Engineer: The target is a double-stranded DNA binding protein, and the binder is an 88-residue minibinder.

Target sequence: MKEAKKEKVEFDEAIHGAELQKLIEDSSAQKIKSEGFLQIVKDNVAKAKELGIETKKFNQLLNIYHKGIRERFEDEKTEVVDLYDSIFHK

Starting binder: SAMLEIIQQIRRYAGSEDSRRALDRLERAVEQGFPAVTIMEAFQDAVIALLADVDEEEAEELYEHFYAFAYYAQLMYEEEERERRRNN

Co-folded model of the target and the binder:
Amino acid sequence: MKEAKKEKVEFDEAIHGAELQKLIEDSSAQKIKSEGFLQIVKDNVAKAKELGIETKKFNQLLNIYHKGIRERFEDEKTEVVDLYDSIFHK
Amino acid sequence: SAMLEIIQQIRRYAGSEDSRRALDRLERAVEQGFPAVTIMEAFQDAVIALLADVDEEEAEELYEHFYAFAYYAQLMYEEEERERRRNN
């Protein structure tokens, strides 16, 4: 348990997954005024960073969850990969 | 308007169709004079979409614009509350 607190924490889904899920849910469900919403997201990004999740990764997960677009997000990434493969494998 | 100017300033961070669409919806809501709470909801969606497009440094730049927008949205809400209390 203590080795993860030496310099930085490596994210481990089995240990940290439930906390990450809560941070994403809290950020998505914010219902206070816009300034309060911004502060809560910012605070939860900082907490996720302490768990070893990069800020950009947290924000991507939040967007996917908030919009309910997991399948659409996967499809869009696949389209980019397919286009790349088409261009560079010919 | 100050809100429309802020939207134009943050549009350069929109690297995805998702974030551009969210900004378009927000811009239309402001232009068409929608209630402040509707504008705030569209703003929330735009914030979440834009943050997904950017790295941490860009996110810090965006937050300055986001807080400015939130300030003007709050002023709009408070003016709407004053209008409601007049009962005209």

Where do they meet?

Analyst: The site is largely helical, with a hydrophobic patch at target Phe37, Leu38 and Leu62 bordered by polar and basic residues. Binder helices 3 and 4 cover it, and helix 2 reaches its edge. Every structure and change in binding described here is predicted, not measured.

Engineer: Start with E41R in helix 3. Glu41 has no steady contact with the target.

Analyst: The variant ranks far better and becomes the current lead. Arg41 only grazes target Gln30, so contacts explain little. Reversing a negative charge may suit this lysine-rich site.

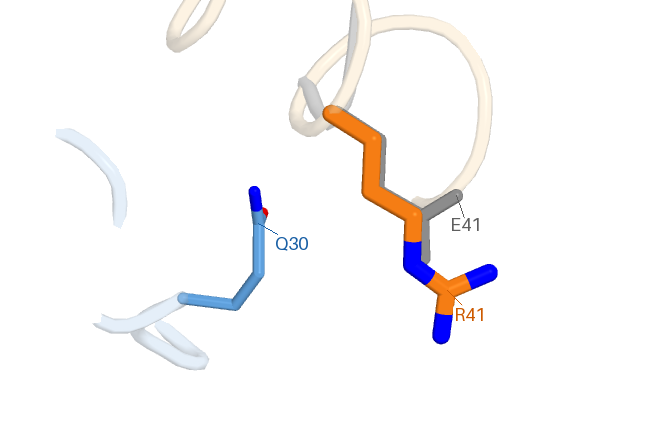
E41R near target Gln30, with the old side chain gray, the new one orange and target residues blue. Here and below, any dashes link polar atoms that lie close in one sampled model; the description keeps to bonds found in a majority of the models.

Engineer: What about D18E in helix 2, where Asp18 forms a salt bridge with target Lys67?

Analyst: It ranks far worse, with no reliable binding pose. The charge is unchanged, so the extra methylene probably puts the carboxylate in a less useful place.

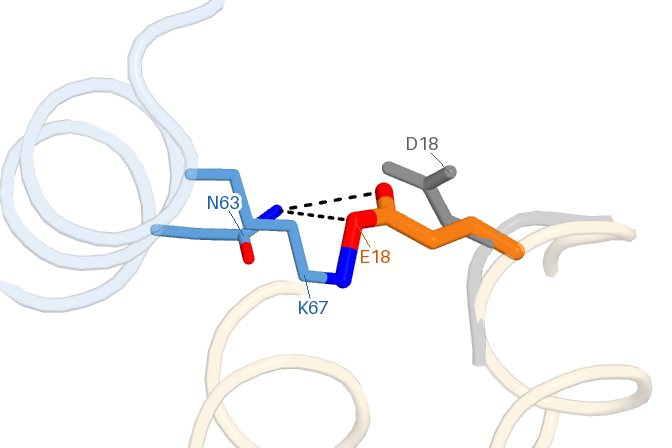
D18E beside target Asn63 and Lys67.

Engineer: Binder Gln44, in helix 3, rests against target Gln30 and Phe37. How does Q44R fare?

Analyst: Worse than the current lead. Arg44 keeps the Phe37 contact but loses Gln30, suggesting that a longer, charged side chain fits less well beside this target loop.

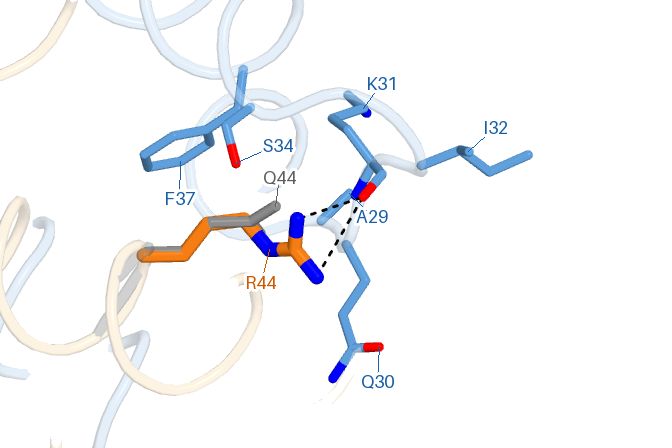
Q44R among target Gln30, Lys31, Ser34 and Phe37.

Engineer: Now take D45Q with A70S. Asp45 in helix 3 hydrogen-bonds to target His66, and Ala70 in helix 4 sits against target Ser34.

Analyst: Together they rank far worse, and the binder cannot be placed with confidence. A disturbed hydrogen bond or added polarity at a snug contact could be responsible, but the two swaps cannot be separated.

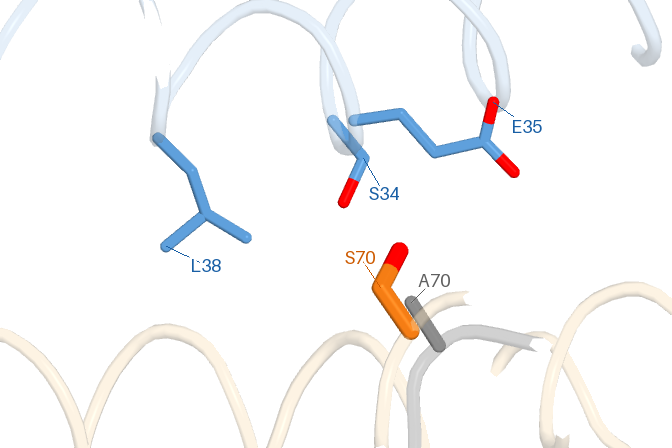
A70S with target Ser34, Glu35 and Leu38.

Engineer: And D53N? Asp53, in helix 3, makes a backbone hydrogen bond to target Lys56.

Analyst: That ranks far worse and leaves the pose uncertain. Asparagine could make the same backbone bond, so the likelier cost is losing a negative charge near the lysine.

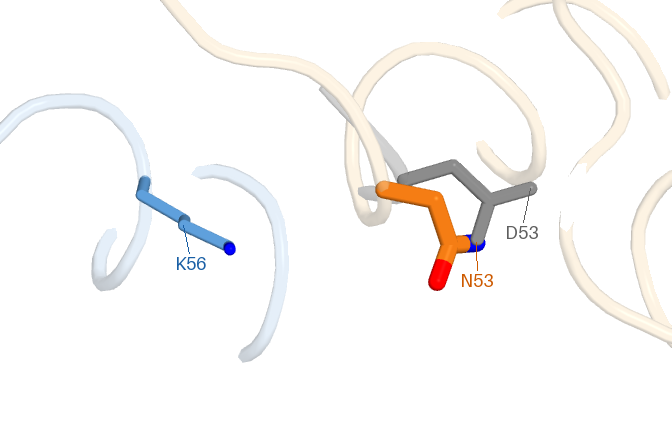
D53N next to target Lys56.

Engineer: Ala49 in helix 3 lightly brushes target Asn63 and Lys67. What does A49H do?

Analyst: The variant ranks far worse. No dependable pose emerges, perhaps because an imidazole ring needs more room than this position offers.

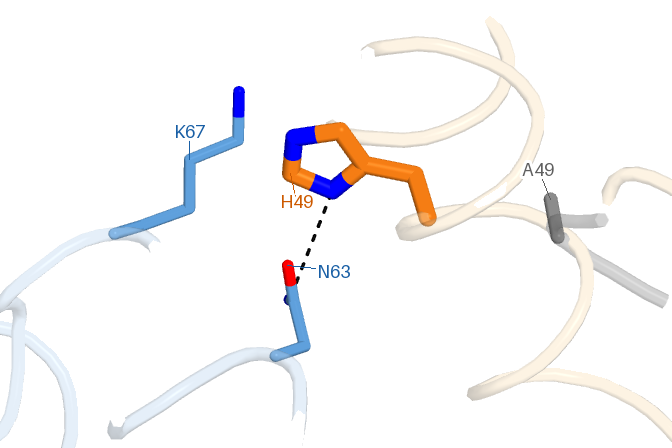
A49H facing target Asn63 and Lys67.

Engineer: What happens with A70K, at the binder alanine that touches target Ser34?

Analyst: It ranks worse. Lys70 lies against target Leu38 instead, and binder Phe43 shifts from target Ser34 to Phe37. Binder Ile48 loses target Phe37, while binder Tyr67 loses target Glu35. The long side chain seems to unsettle the surrounding packing.

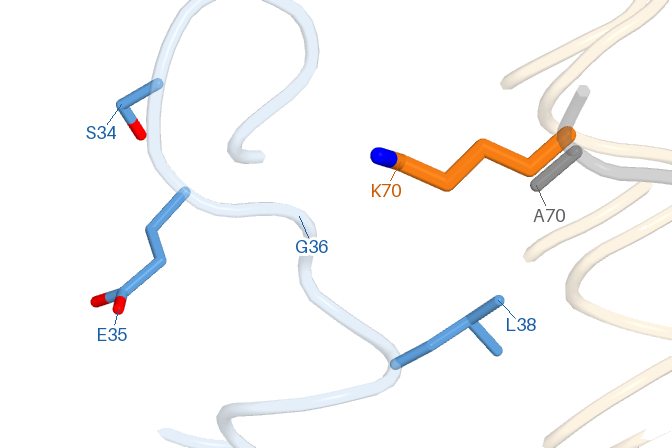
A70K near target Ser34, Glu35, Gly36 and Leu38.

Engineer: Phe43 in helix 3 lies against target Ser34 and Leu38. How about F43Q?

Analyst: Far worse, with no trustworthy placement of the binder. A polar amide is probably a poor substitute for a ring that covers hydrophobic surface.

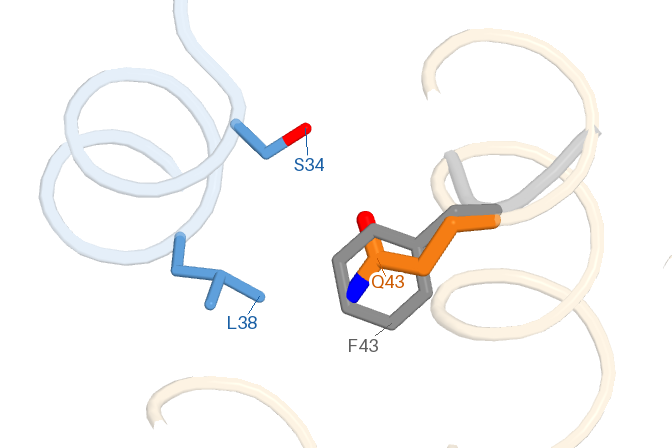
F43Q laid onto the earlier design's pose, with target Ser34 and Leu38.

Engineer: Consider E5R with M40I. Glu5 in helix 1 has no stable target contact, and Met40 in helix 3 skims target Ile32 and Ser34.

Analyst: The pair ranks better and joins E41R in the current lead. Arg5 also lacks a steady contact, while Ile40 lightly touches target Lys31, Ile32 and Ser34. Binder Asp45 and Glu56 gain hydrogen bonds to target Gln30 and Thr55 respectively, and binder Tyr77 settles against target Ile32. Altered charge or a better fit at the loop could help, but neither swap can be credited alone.

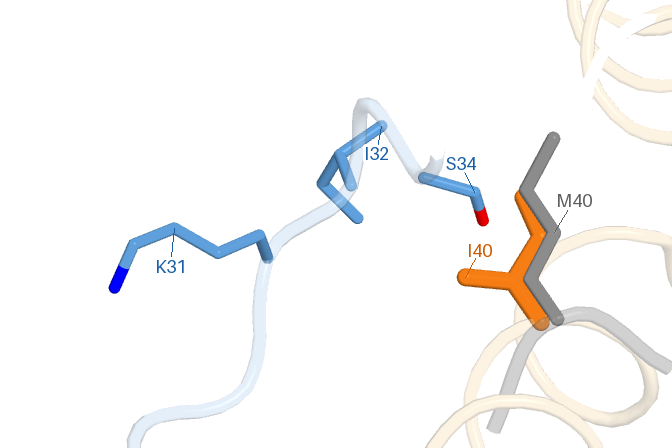
M40I beside target Lys31, Ile32 and Ser34.

Engineer: Glu56 in helix 4 now has a salt bridge to target Lys49, and both touches and hydrogen-bonds to target Thr55. What of E56Y?

Analyst: It ranks far worse, without a convincing pose. The salt bridge is necessarily gone, though the trouble may instead be fitting a bulky ring there.

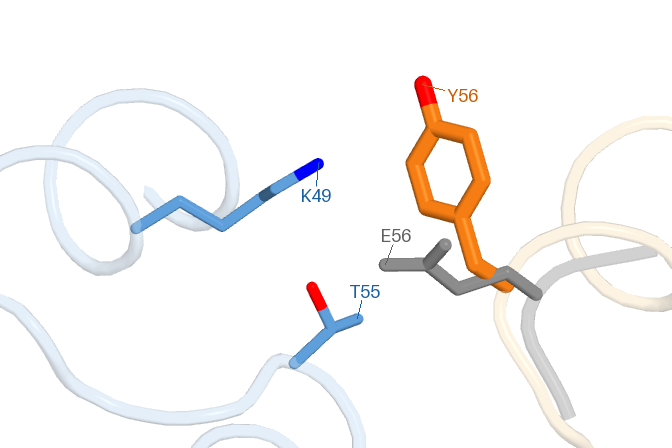
E56Y with target Lys49 and Thr55.

Engineer: Y63M replaces a helix 4 tyrosine that lies across target Leu38 and Lys42. Where does it rank?

Analyst: Far worse. Met63 retains Leu38 but not Lys42. Binder Ala52 gains contact with target Gln60, yet the hydrogen bonds to target Gln30 and Thr55 disappear. The broad ring may steady the binder in a way flexible methionine cannot.

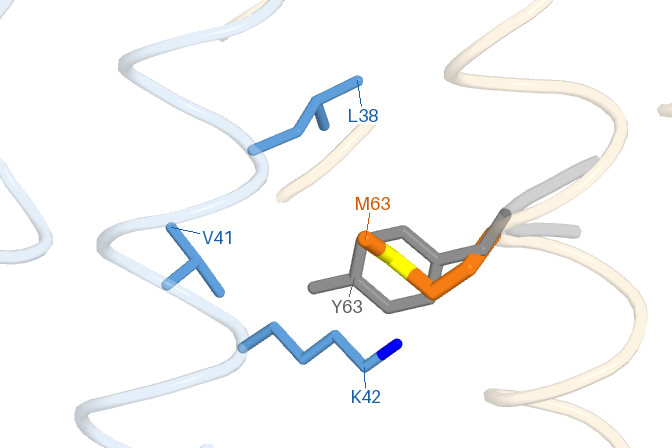
Y63M against target Leu38, Val41 and Lys42.

Engineer: Back at binder Ala49, with its faint contacts to target Asn63 and Lys67, how does A49T do?

Analyst: This variant ranks better and takes over as the current lead. Thr49 makes the same faint contacts, and binder Asp45 loses its bond to target Gln30, so the contacts do not explain the gain. A small polar group may simply suit this edge.

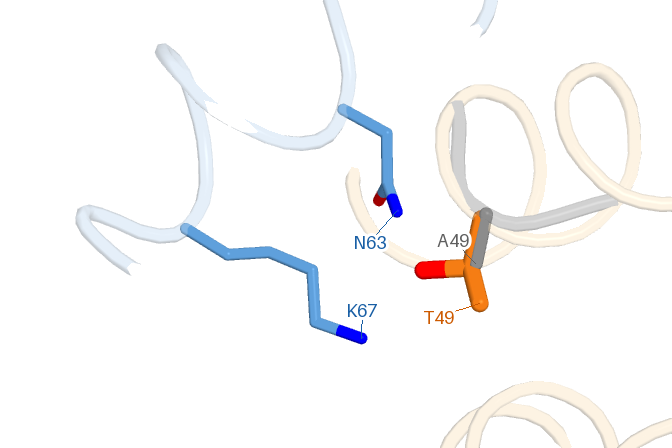
A49T facing target Asn63 and Lys67.

Engineer: What about F43L with E56M? Binder Phe43 touches target Ser34 and Leu38, and binder Glu56 pairs with target Lys49.

Analyst: The combination ranks far worse, and its pose is unresolved. It removes both an aromatic ring and a charge, and either loss, or the fit of the replacements, might matter.

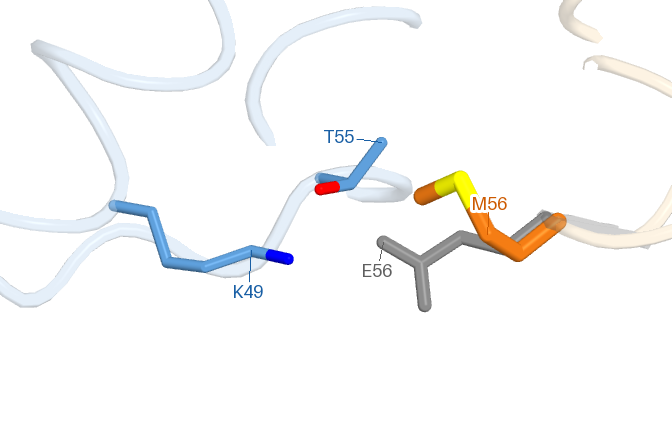
E56M laid onto the earlier design's pose, with target Lys49 and Thr55.

Engineer: Ala52 in helix 3 sits against target Asn63. And if the swap is A52Y?

Analyst: Then the design ranks far worse, with no credible pose. The helices probably approach too closely here to admit tyrosine.

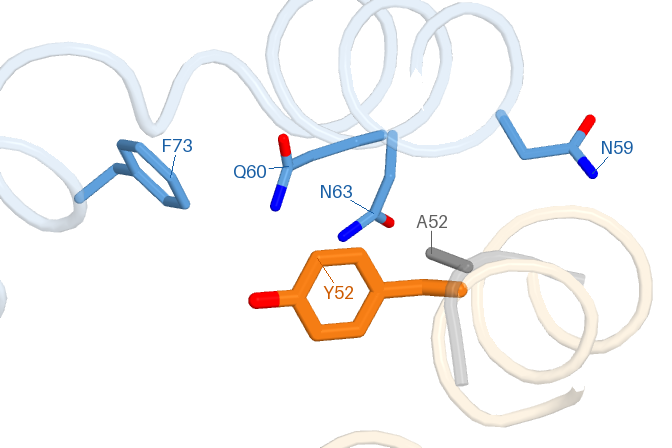
A52Y laid onto the earlier design's pose, with target Asn59, Gln60, Asn63 and Phe73.

Engineer: E56Q changes the binder glutamate paired with target Lys49 into an amide. What follows?

Analyst: It ranks about the same, and the current lead keeps Glu56. Gln56 loses the salt bridge and only brushes target Thr55. That suggests the bridge is dispensable, and that tyrosine's problem is more one of size or character.

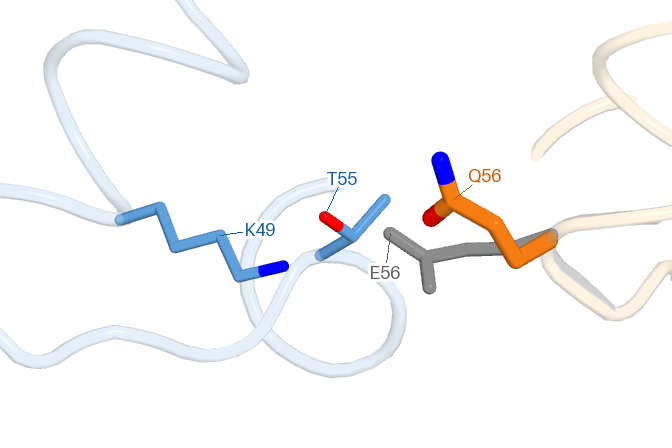
E56Q near target Lys49 and Thr55.

Engineer: Binder Gln44 now touches target Lys31 and Phe37 and hydrogen-bonds to the Lys31 backbone. How does Q44A compare?

Analyst: It ranks far worse. Ala44 retains only Phe37. Binder Asp18 also loses its salt bridge to target Lys67, and binder Asp45 its bond to target His66. Glutamine's hold on the loop may help align the wider interface.

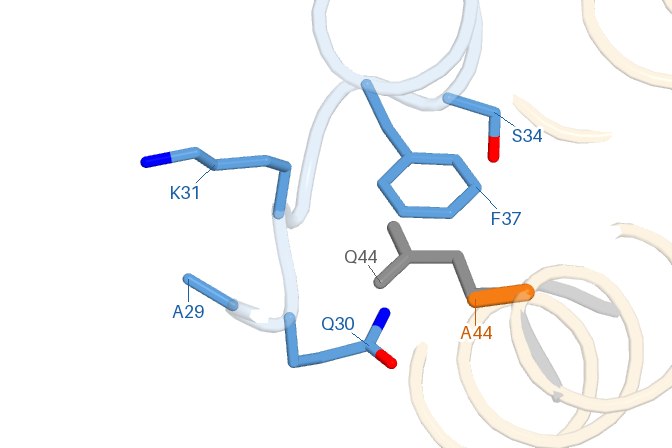
Q44A among target Gln30, Lys31, Ser34 and Phe37.

Engineer: Take Q44N with T49A, changing that same glutamine and the threonine that grazes target Asn63 and Lys67.

Analyst: This pair ranks far worse. Asn44 keeps the target Lys31 backbone bond and Phe37 contact and adds hydrogen bonds to target Gln30 and Ser34, but stops packing against Lys31. Ala49 grazes the same residues as before. Binder Asp45 bonds to target Gln30, while binder Asp18 gains packing against target Lys67 and loses a salt bridge to target Arg72. Undoing A49T probably costs something, and the shorter amide may too. Extra hydrogen bonds need not mean stronger predicted binding.

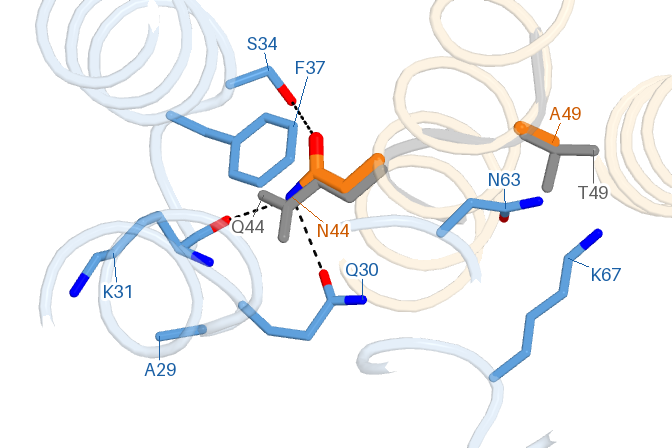
Q44N and T49A with target Gln30, Lys31, Ser34, Phe37, Asn63 and Lys67.

Engineer: Val37 in helix 3 just reaches target Ile32. What does V37M give?

Analyst: A variant that ranks far worse. Met37 presses more fully against Ile32, but binder Asp18 loses its salt bridge to target Lys67. Added length at the loop may tilt the binder away elsewhere.

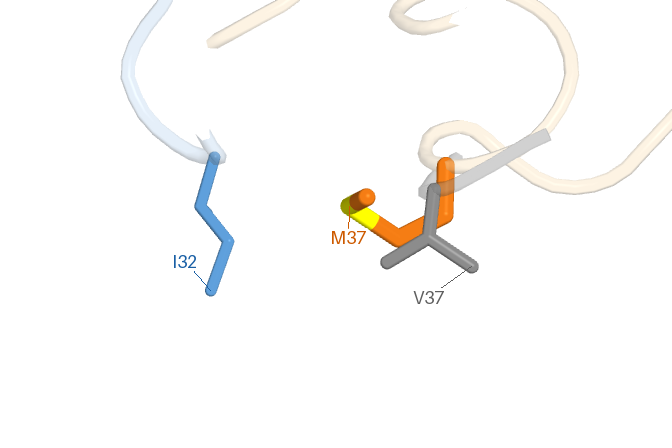
V37M beside target Ile32.

Engineer: Which design is best overall?

Analyst: The one carrying E5R, M40I, E41R and A49T. It ranks far better than the start, and its interface is predicted with confidence.

Final binder: SAMLRIIQQIRRYAGSEDSRRALDRLERAVEQGFPAVTIIRAFQDAVITLLADVDEEEAEELYEHFYAFAYYAQLMYEEEERERRRNN

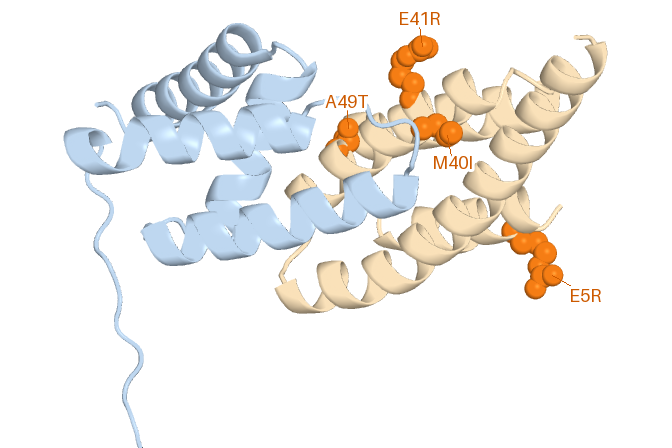
The final complex, with the target pale blue, the binder pale orange and side chains that differ from the start as orange spheres.

Engineer: So what does this target want from a binder?

Analyst: The predictions favor a hydrophobic face over target Phe37 and Leu38, built from binder Phe43, Val47, Ile48, Tyr63, Phe66 and Tyr67, with the rings at 43 and 63 preferred to the replacements tried. Around it, they favor polar side chains of particular reach: Asp18 for target Lys67 and Arg72, and Gln44 for the target Lys31 backbone. Binder Asp45 bonds to target His66, though its contribution is never isolated.

At the binder's margins, arginine is favored over glutamate at 41 and threonine over alanine at 49, while 56 accepts glutamate or glutamine. Arg5 and Ile40 are supported only as a pair. The predictions argue against neutralizing binder Asp53, lengthening the side chain at 18 or 37, and placing bulky residues at 49, 52, 56 or 70. Overall, they favor keeping the central packing intact and adjusting residues that touch the target lightly or not at all.